Nanobody mutations at the interface with a gammaproteobacterial DNA-binding protein

The target is a DNA-binding protein from Gammaproteobacteria.

Target sequence: MKSVTIEAKTFAEMLGITEGELIFAIKKTGTFKNKTIPQPHEPHKSNNRFLYSDVMRFIESLKDKENR

Starting nanobody (VHH) sequence: QVQLVESGGGVVQPGRSLRLSCAASGSIDDLDTVGWYRQAPGKQRELVASIMVEIGTTNYADSVKGRFTISRDNSKNTMYLQMNSLKPEDTAVYYCYALSLTLSRVRRVDIYKYWGQGTQVTVSS

The predicted pose of the binder on its target:
């Protein structure tokens, strides 16, 4: 079964930030709003695609209140 | 098939407030992110504020944090941008926008972007 991916630009648009802001967050903290950003899909090939399922799960995780 | 209609723009003095409204119609239950962009003369369109629809989480451009508030009503048919402490640099055409992602039967993500017509906000003495 082939995995479905989206571009980093689209992921950033869903979060309401620029692609540059997303890439900066990945590089500097690995987090957005205190939640760990999913790893790019197949990062050995590129850093600009993400699994659709990872993105949707990440967005759902932002619903949770702050840890602890 | 989403239509967005803005209202509430106008001319106001610096330090005053305006509230923009965006009425949404059509297939609005499938929207992922909604929000506001603006475009000043000679500048690129920029994101102002957004809401991730299903979870309610908001995000703001740094230039408007603490002054602007985005919200939705309970019906989710209308969203608002409350703009307080307006400055001349807030002068722009403000656009309501919506983003929808759908997973097609062929396992492809289809991306739909919808824009309103724009409403002018002018902040001047």
């Amino acid at each position: 079964m082939k995995s479905v991916t989206i571009e980093a630009k689209t992921f950033a648009e869903m979060l309401g930030i620029t692609e540059g802001e997303l890439i900066f967050a990945i590089k500097k903290t690995g987090t957005f709003k205190n939640k760990t950003i999913p790893q790019p899909h197949e990062p050995h090939k590129s850093n600009n695609r993400f699994l659709y399922s990872d993105v949707m799960r990440f967005i759902e995780s932002l619903k949770d209140k702050e840890n602890r | 098939q989403v239509q967005l209609v803005e209202s509430g723009g106008g001319v106001v003095q610096p330090g005053r407030s305006l509230r923009l409204s965006c009425a949404a119609s059509g297939s609005i239950d499938d929207l992922d992110t909604v929000g506001w962009y603006r475009q000043a003369p000679g500048k690129q369109r920029e994101l102002v504020a957004s809401i991730m629809v299903e979870i309610g989480t908001t995000n703001y451009a740094d230039s408007v944090k603490g002054r602007f508030t985005i919200s939705r009503d309970n019906s989710k048919n209308t969203m608002y941008l409350q703009m307080n402490s307006l400055k001349p640099e807030d002068t722009a055409v403000y656009y309501c926008y919506a983003l929808s992602l759908t997973l097609s039967r062929v396992r492809r993500v289809d991306i739909y972007k919808y824009w309103g017509q724009g409403t002018q906000v002018t902040v001047s003495s």

All structures and binding effects here are computed predictions that only experiments could confirm.

1. M52→I + R107→G (numbered sequentially along the chain) is predicted to be advantageous. In the binder's CDR2, M52 lies against target L15 and L62, whereas I52 keeps only L15. In CDR3, R107 rests on target M1, while glycine just grazes V4. Binder S50 also gains a hydrogen bond to the backbone of target G16. Either mutation could account for the gain, and both are carried forward.

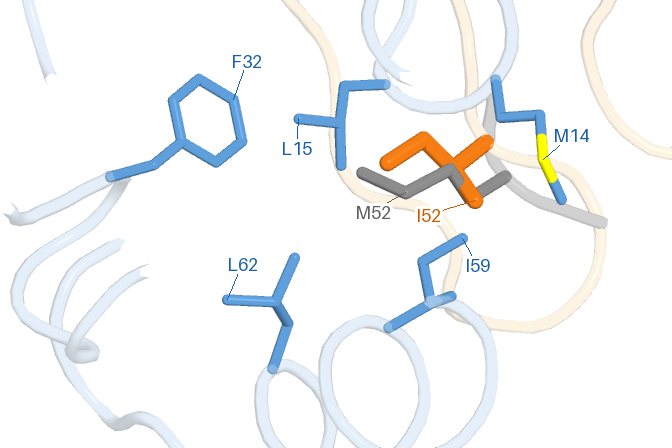
M52→I near target L15 and L62, with the old side chain gray, the new one orange and target residues blue. Throughout, dashed lines are the polar contacts of just the one model drawn; the text follows the consensus of the predictions, so the two can differ.

2. N59→K + L99→I ranks far worse than the best design so far. Beforehand, binder N59 touches target I17, and binder L99 lies across target E13 and M14. The variant cannot be placed reliably on the target. A lysine near target K33 may be repelled, or isoleucine's branching may fit poorly, but the two effects cannot be separated.

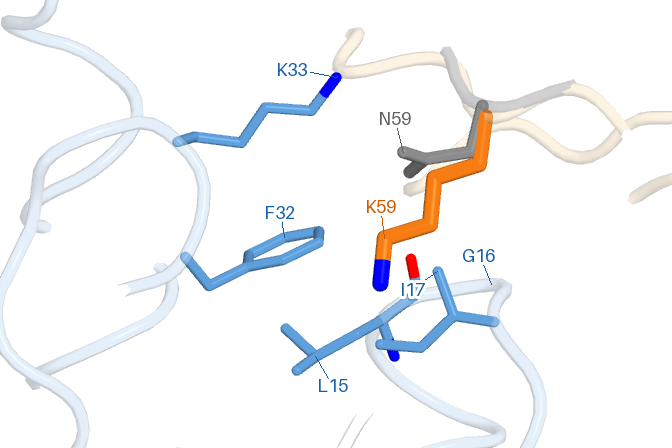
N59→K laid onto the earlier design's pose, near target G16, I17 and K33.

3. D32→N + I111→S ranks better, and both mutations are kept. In CDR1, D32 has no stable contact in the best design so far, while neutral N32 settles against target M14. In CDR3, position 111 trades packing against target T10 for a hydrogen bond to E13, a natural partner for a hydroxyl. Binder G107 also gains a backbone hydrogen bond with target T5. These additions plausibly outweigh the packing that is lost.

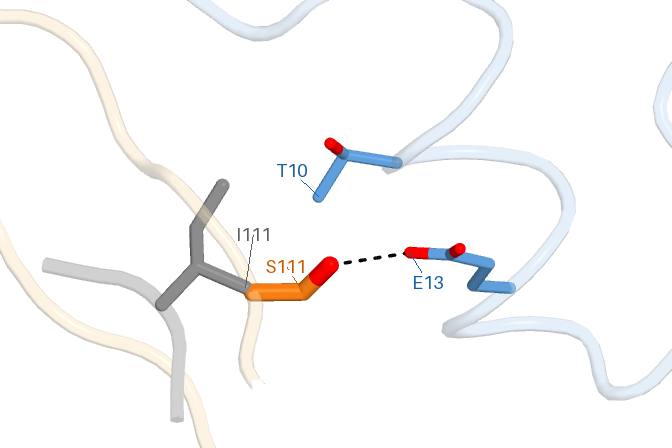
I111→S beside target T10 and E13.

4. N32→G is predicted to be damaging. Without a side chain, the binder residue loses its hold on target M14 and finds no steady replacement. The missing contact, or a looser CDR1, may be responsible, and N32 stays.

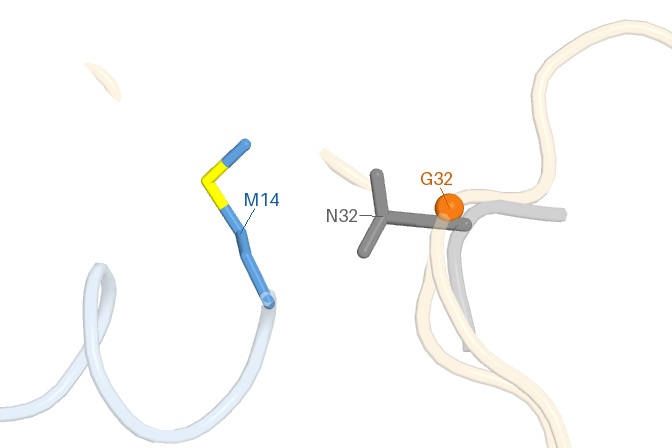
N32→G beside target M14.

5. I55→E ranks far worse. Binder I55, in CDR2, sits against I59, L62 and K63 on a target helix, and with glutamate no dependable binding arrangement emerges. Despite the lysine, this patch is largely nonpolar, so a carboxylate probably pays heavily for shedding water. Nearby target E60 may add repulsion.

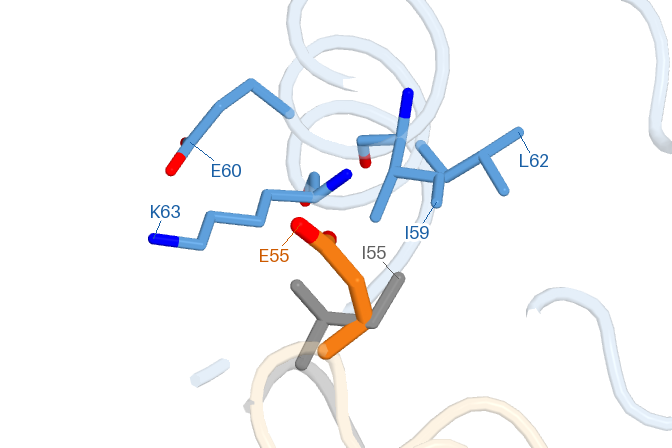
I55→E laid onto the earlier design's pose, near target I59, E60, L62 and K63.

6. I55→V is predicted to be advantageous and joins the best design so far. Valine reaches the same target residues, I59, L62 and K63, with one carbon fewer. The unchanged contacts do not explain the gain, though a smaller nonpolar side chain may fit more comfortably against the helix.

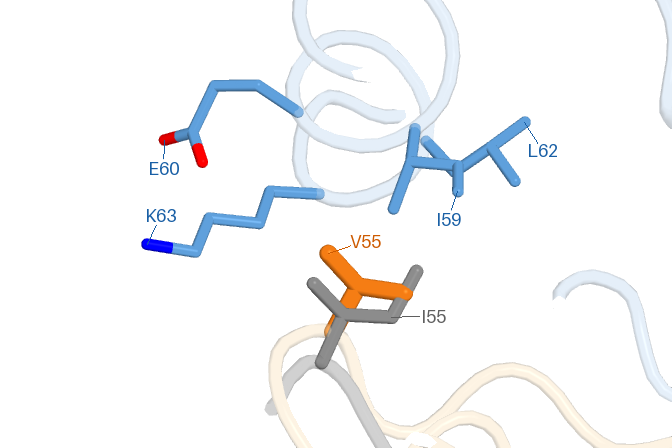
I55→V beside target I59, L62 and K63.

7. With S50→T + I52→Q, the design ranks far worse. Binder S50 had been hydrogen-bonded to target G16, and binder I52 had rested on target L15, but the variant's position on the target is uncertain. Glutamine's polar amide may suit the leucine poorly, and threonine's extra methyl may crowd the target backbone. This pair alone cannot apportion the blame.

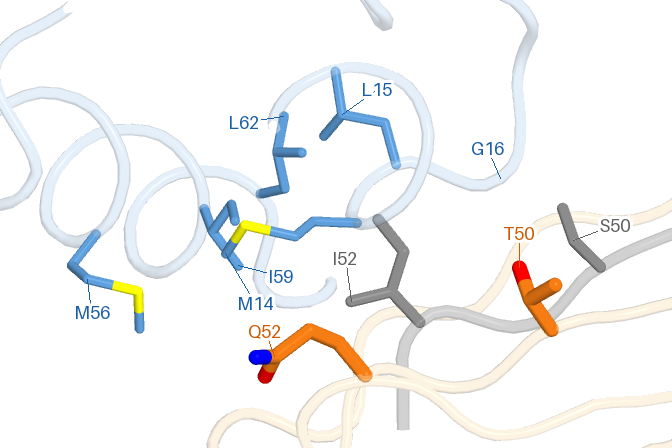
S50→T + I52→Q near target M14, L15 and G16.

8. I52→T + E54→A is predicted to be severely damaging. Binder T52 only brushes target M14, L15 and G16, where isoleucine packed against L15. Alanine removes the binder's negative charge near target E60 but makes only glancing contacts. The binder shifts, and although new contacts form, its T33 and S50 lose their hydrogen bonds to the target backbone. Together with variant 7, this suggests that position 52 needs a nonpolar side chain, though neither variant tests it alone.

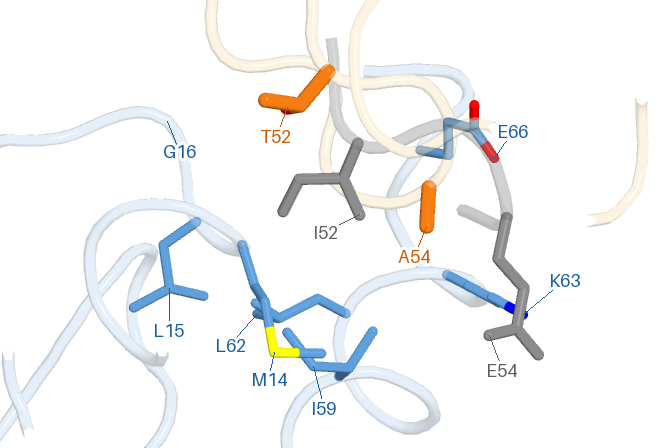
I52→T + E54→A near target M14, L15, G16, I59 and K63.

9. N32→H ranks worse. Histidine lies against target M14 just as asparagine does, so touching that methionine is not sufficient. Further away, binder S50 loses its hydrogen bond and packing with target G16, and binder L47 and N59 take over there. The bulkier ring may alter how the binder sits, but the local contacts give no clear cause.

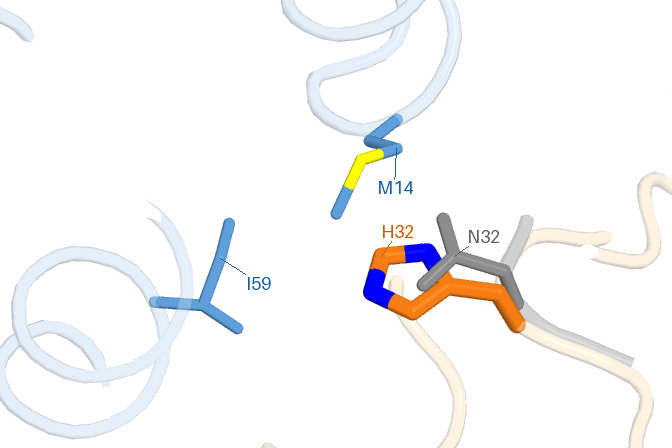
N32→H near target M14 and I59.

10. D29→S + T57→V is predicted to be damaging. Binder position 29 has no lasting target contact in either form. V57 keeps threonine's contact with target K33 and adds L62, yet in CDR3, S111 loses its hydrogen bond to target E13 and R108 leaves target R49. These distant losses may outweigh the added nonpolar contact, although their link to either mutation is unclear.

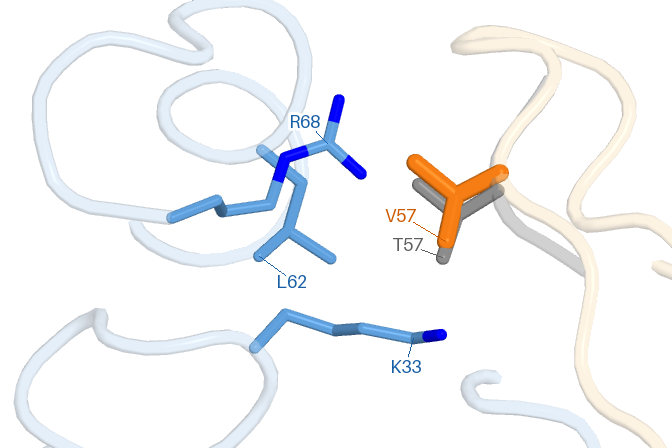
T57→V near target K33 and L62.

11. S50→T on its own ranks worse. Threonine still touches target G16 but lacks serine's hydrogen bond to its backbone, and binder L47 and N59 move from target I17 to G16. Both side chains carry a hydroxyl, so the added methyl probably spoils its placement. The drop is smaller than in variant 7, implying that I52→Q adds to the harm there.

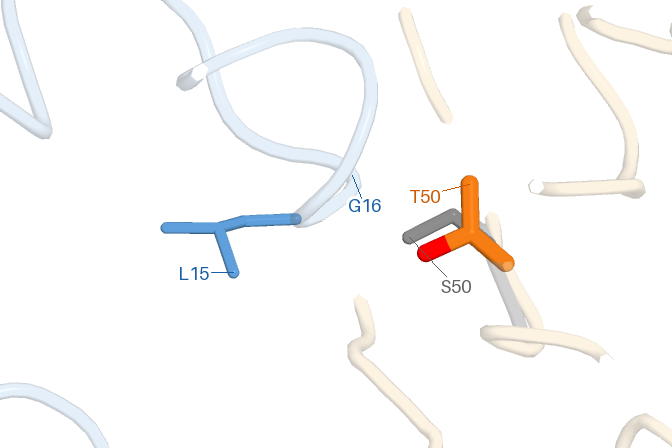
S50→T beside target L15 and G16.

12. N59→F + R108→Y is predicted to be strongly damaging. Binder F59 leaves target I17 for L15, K33, I59 and L62, while binder Y108 stays against target R49 without arginine's like charge. Both changes look attractive locally, but the binder shifts, and its N32 and T33 lose their packing and hydrogen bond, respectively, with target M14. The phenyl ring may be gaining its nonpolar contacts at the expense of the wider interface.

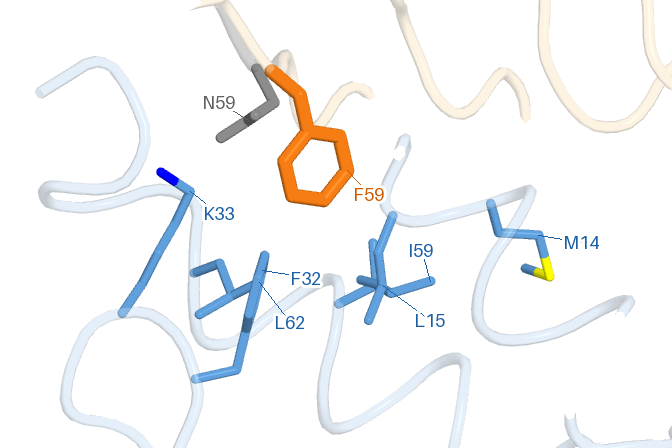
N59→F with the old binder laid onto the new pose, near target L15, K33, I59 and L62.

13. L101→I + D110→I is predicted to be tolerated, ranking about level with the best design so far, and is not carried forward. Binder I101 preserves leucine's contacts with target M14 and Y52. Binder I110 removes a negative charge near target E7 but finds no stable partner. Any relief may be offset by the loss of the backbone hydrogen bond between binder G107 and target T5.

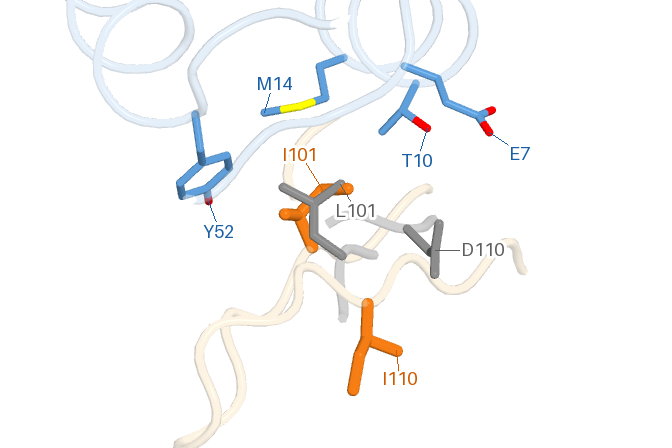
L101→I + D110→I near target E7, M14 and Y52.

14. T57→N + T58→R ranks worse. Binder T57 rests against target K33, whereas asparagine only skims F32 and K33. Binder R58 retains the hydrogen bond to K33, which comes from the binder's backbone and needs no particular side chain. Weaker packing at 57, or a new positive charge near the lysine, could explain the result, even though binder N59 gains a hydrogen bond to it.

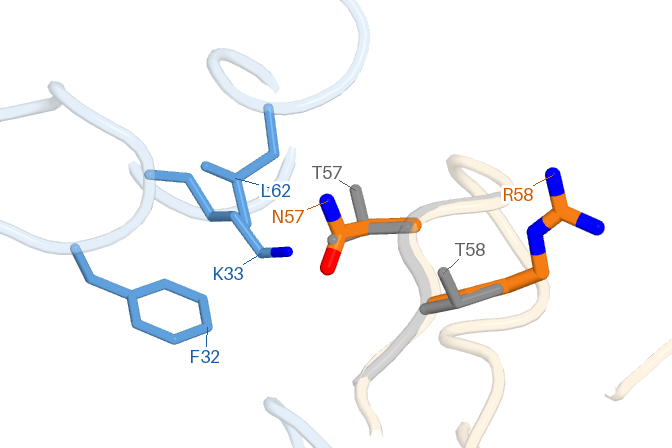
T57→N + T58→R beside target F32 and K33.

15. For G107→D + V109→T, the predicted damage is large. Both binder positions keep their backbone pairing with target T5 and add hydrogen bonds to it. However, T109 now presents a polar group where valine met target I6 and Y52, and aspartate brings charge and a more restricted backbone to 107. Binder S50 also lets go of target G16. The extra hydrogen bonds apparently cannot make up for these changes.

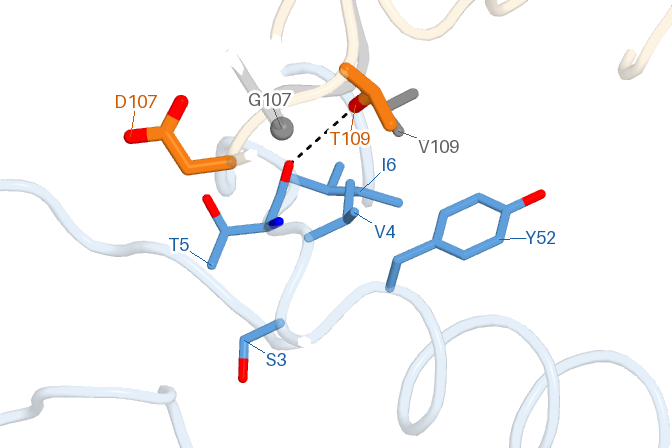
G107→D + V109→T near target V4, T5, I6 and Y52.

16. G107→L ranks worse. Leucine keeps the backbone hydrogen bond with target T5 and adds packing against K2 and V4, but binder S50 again loses its contacts with target G16. Glycine may permit a CDR3 shape that lets both parts of the interface sit well at once.

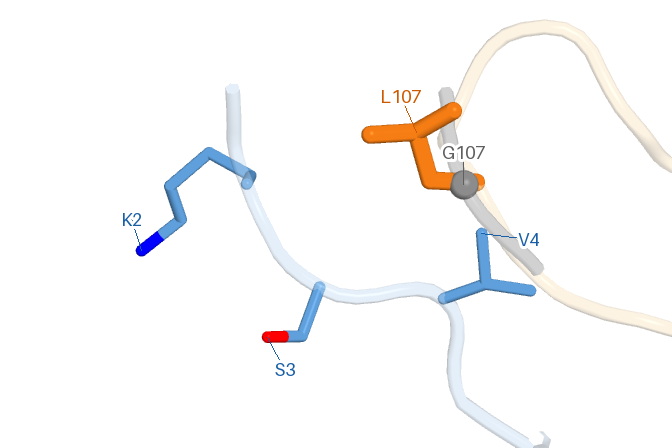
G107→L beside target K2, S3 and V4.

17. E54→S is predicted to be tolerated, with essentially no change in rank, so E54 remains. Serine removes the binder's like charge near target E60 and only lightly meets target I59 and K63. The repulsion therefore seems to cost little, perhaps because water screens it.

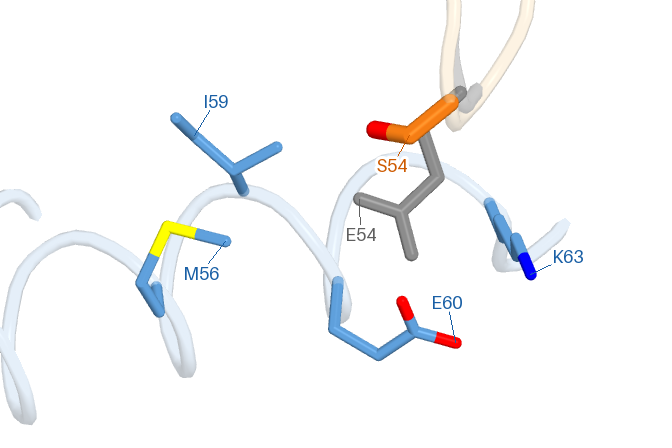
E54→S near target I59, E60 and K63.

18. G107→S is predicted to be damaging. Serine preserves the backbone bond with target T5 and adds contact with V4, while binder S50 loses its packing against target G16 and binder N59 moves from target I17 to G16. Since small, polar serine and large, nonpolar leucine both rank worse, glycine's backbone freedom probably matters more here than added contact.

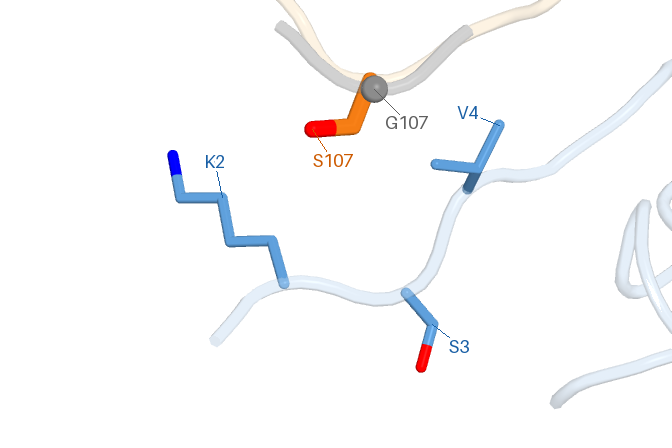
G107→S beside target K2, S3 and V4.

The best design overall is variant 6, which carries D32→N + M52→I + I55→V + R107→G + I111→S. It ranks far better than the starting nanobody, and its interface is predicted with confidence.

Final sequence: QVQLVESGGGVVQPGRSLRLSCAASGSIDDLNTVGWYRQAPGKQRELVASIIVEVGTTNYADSVKGRFTISRDNSKNTMYLQMNSLKPEDTAVYYCYALSLTLSRVGRVDSYKYWGQGTQVTVSS

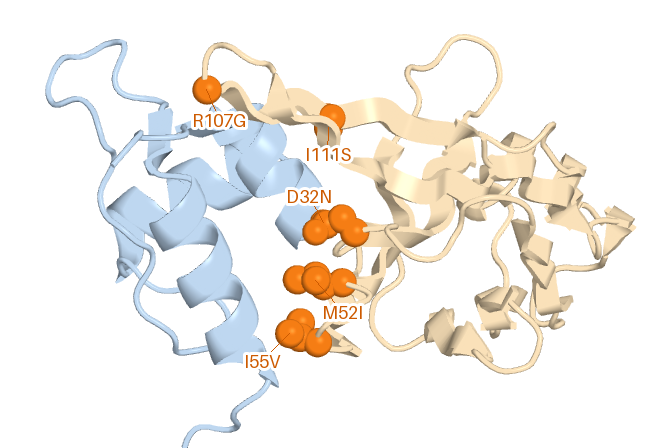
The final complex, with the target pale blue, the binder pale orange and the side chains that differ from the start as orange spheres.

The predictions favor a binder that covers the target's M14 to I17 stretch with nonpolar packing and well-placed hydrogen bonds. Binder N32, L99 and L101 surround target M14, and a nonpolar residue such as isoleucine at 52 meets target L15. The binder's T33 and S50 bond to the target backbone, and its N59 rests on target I17. Against the target helix bearing I59 and L62, binder position 55 does best with compact, nonpolar valine, while T57 and the backbone of T58 hold target K33.

In CDR3, the predictions favor backbone pairing with target T5, with glycine at binder position 107 and nonpolar valine at 109 against target I6 and Y52. Target E13 is met by a hydrogen bond from binder S111 and a salt bridge from binder K113.

On the binder, the predictions disfavor glutamate at 55, threonine at 50, glycine or histidine at 32, and a side chain at 107. Polar residues at 52 or 109 and large ones at 59 also look unfavorable, though that evidence comes only from paired mutations. Removing a like charge brings no clear predicted benefit, and added local contacts tend to rank worse when the binder's existing hold on target M14 or G16 is disturbed.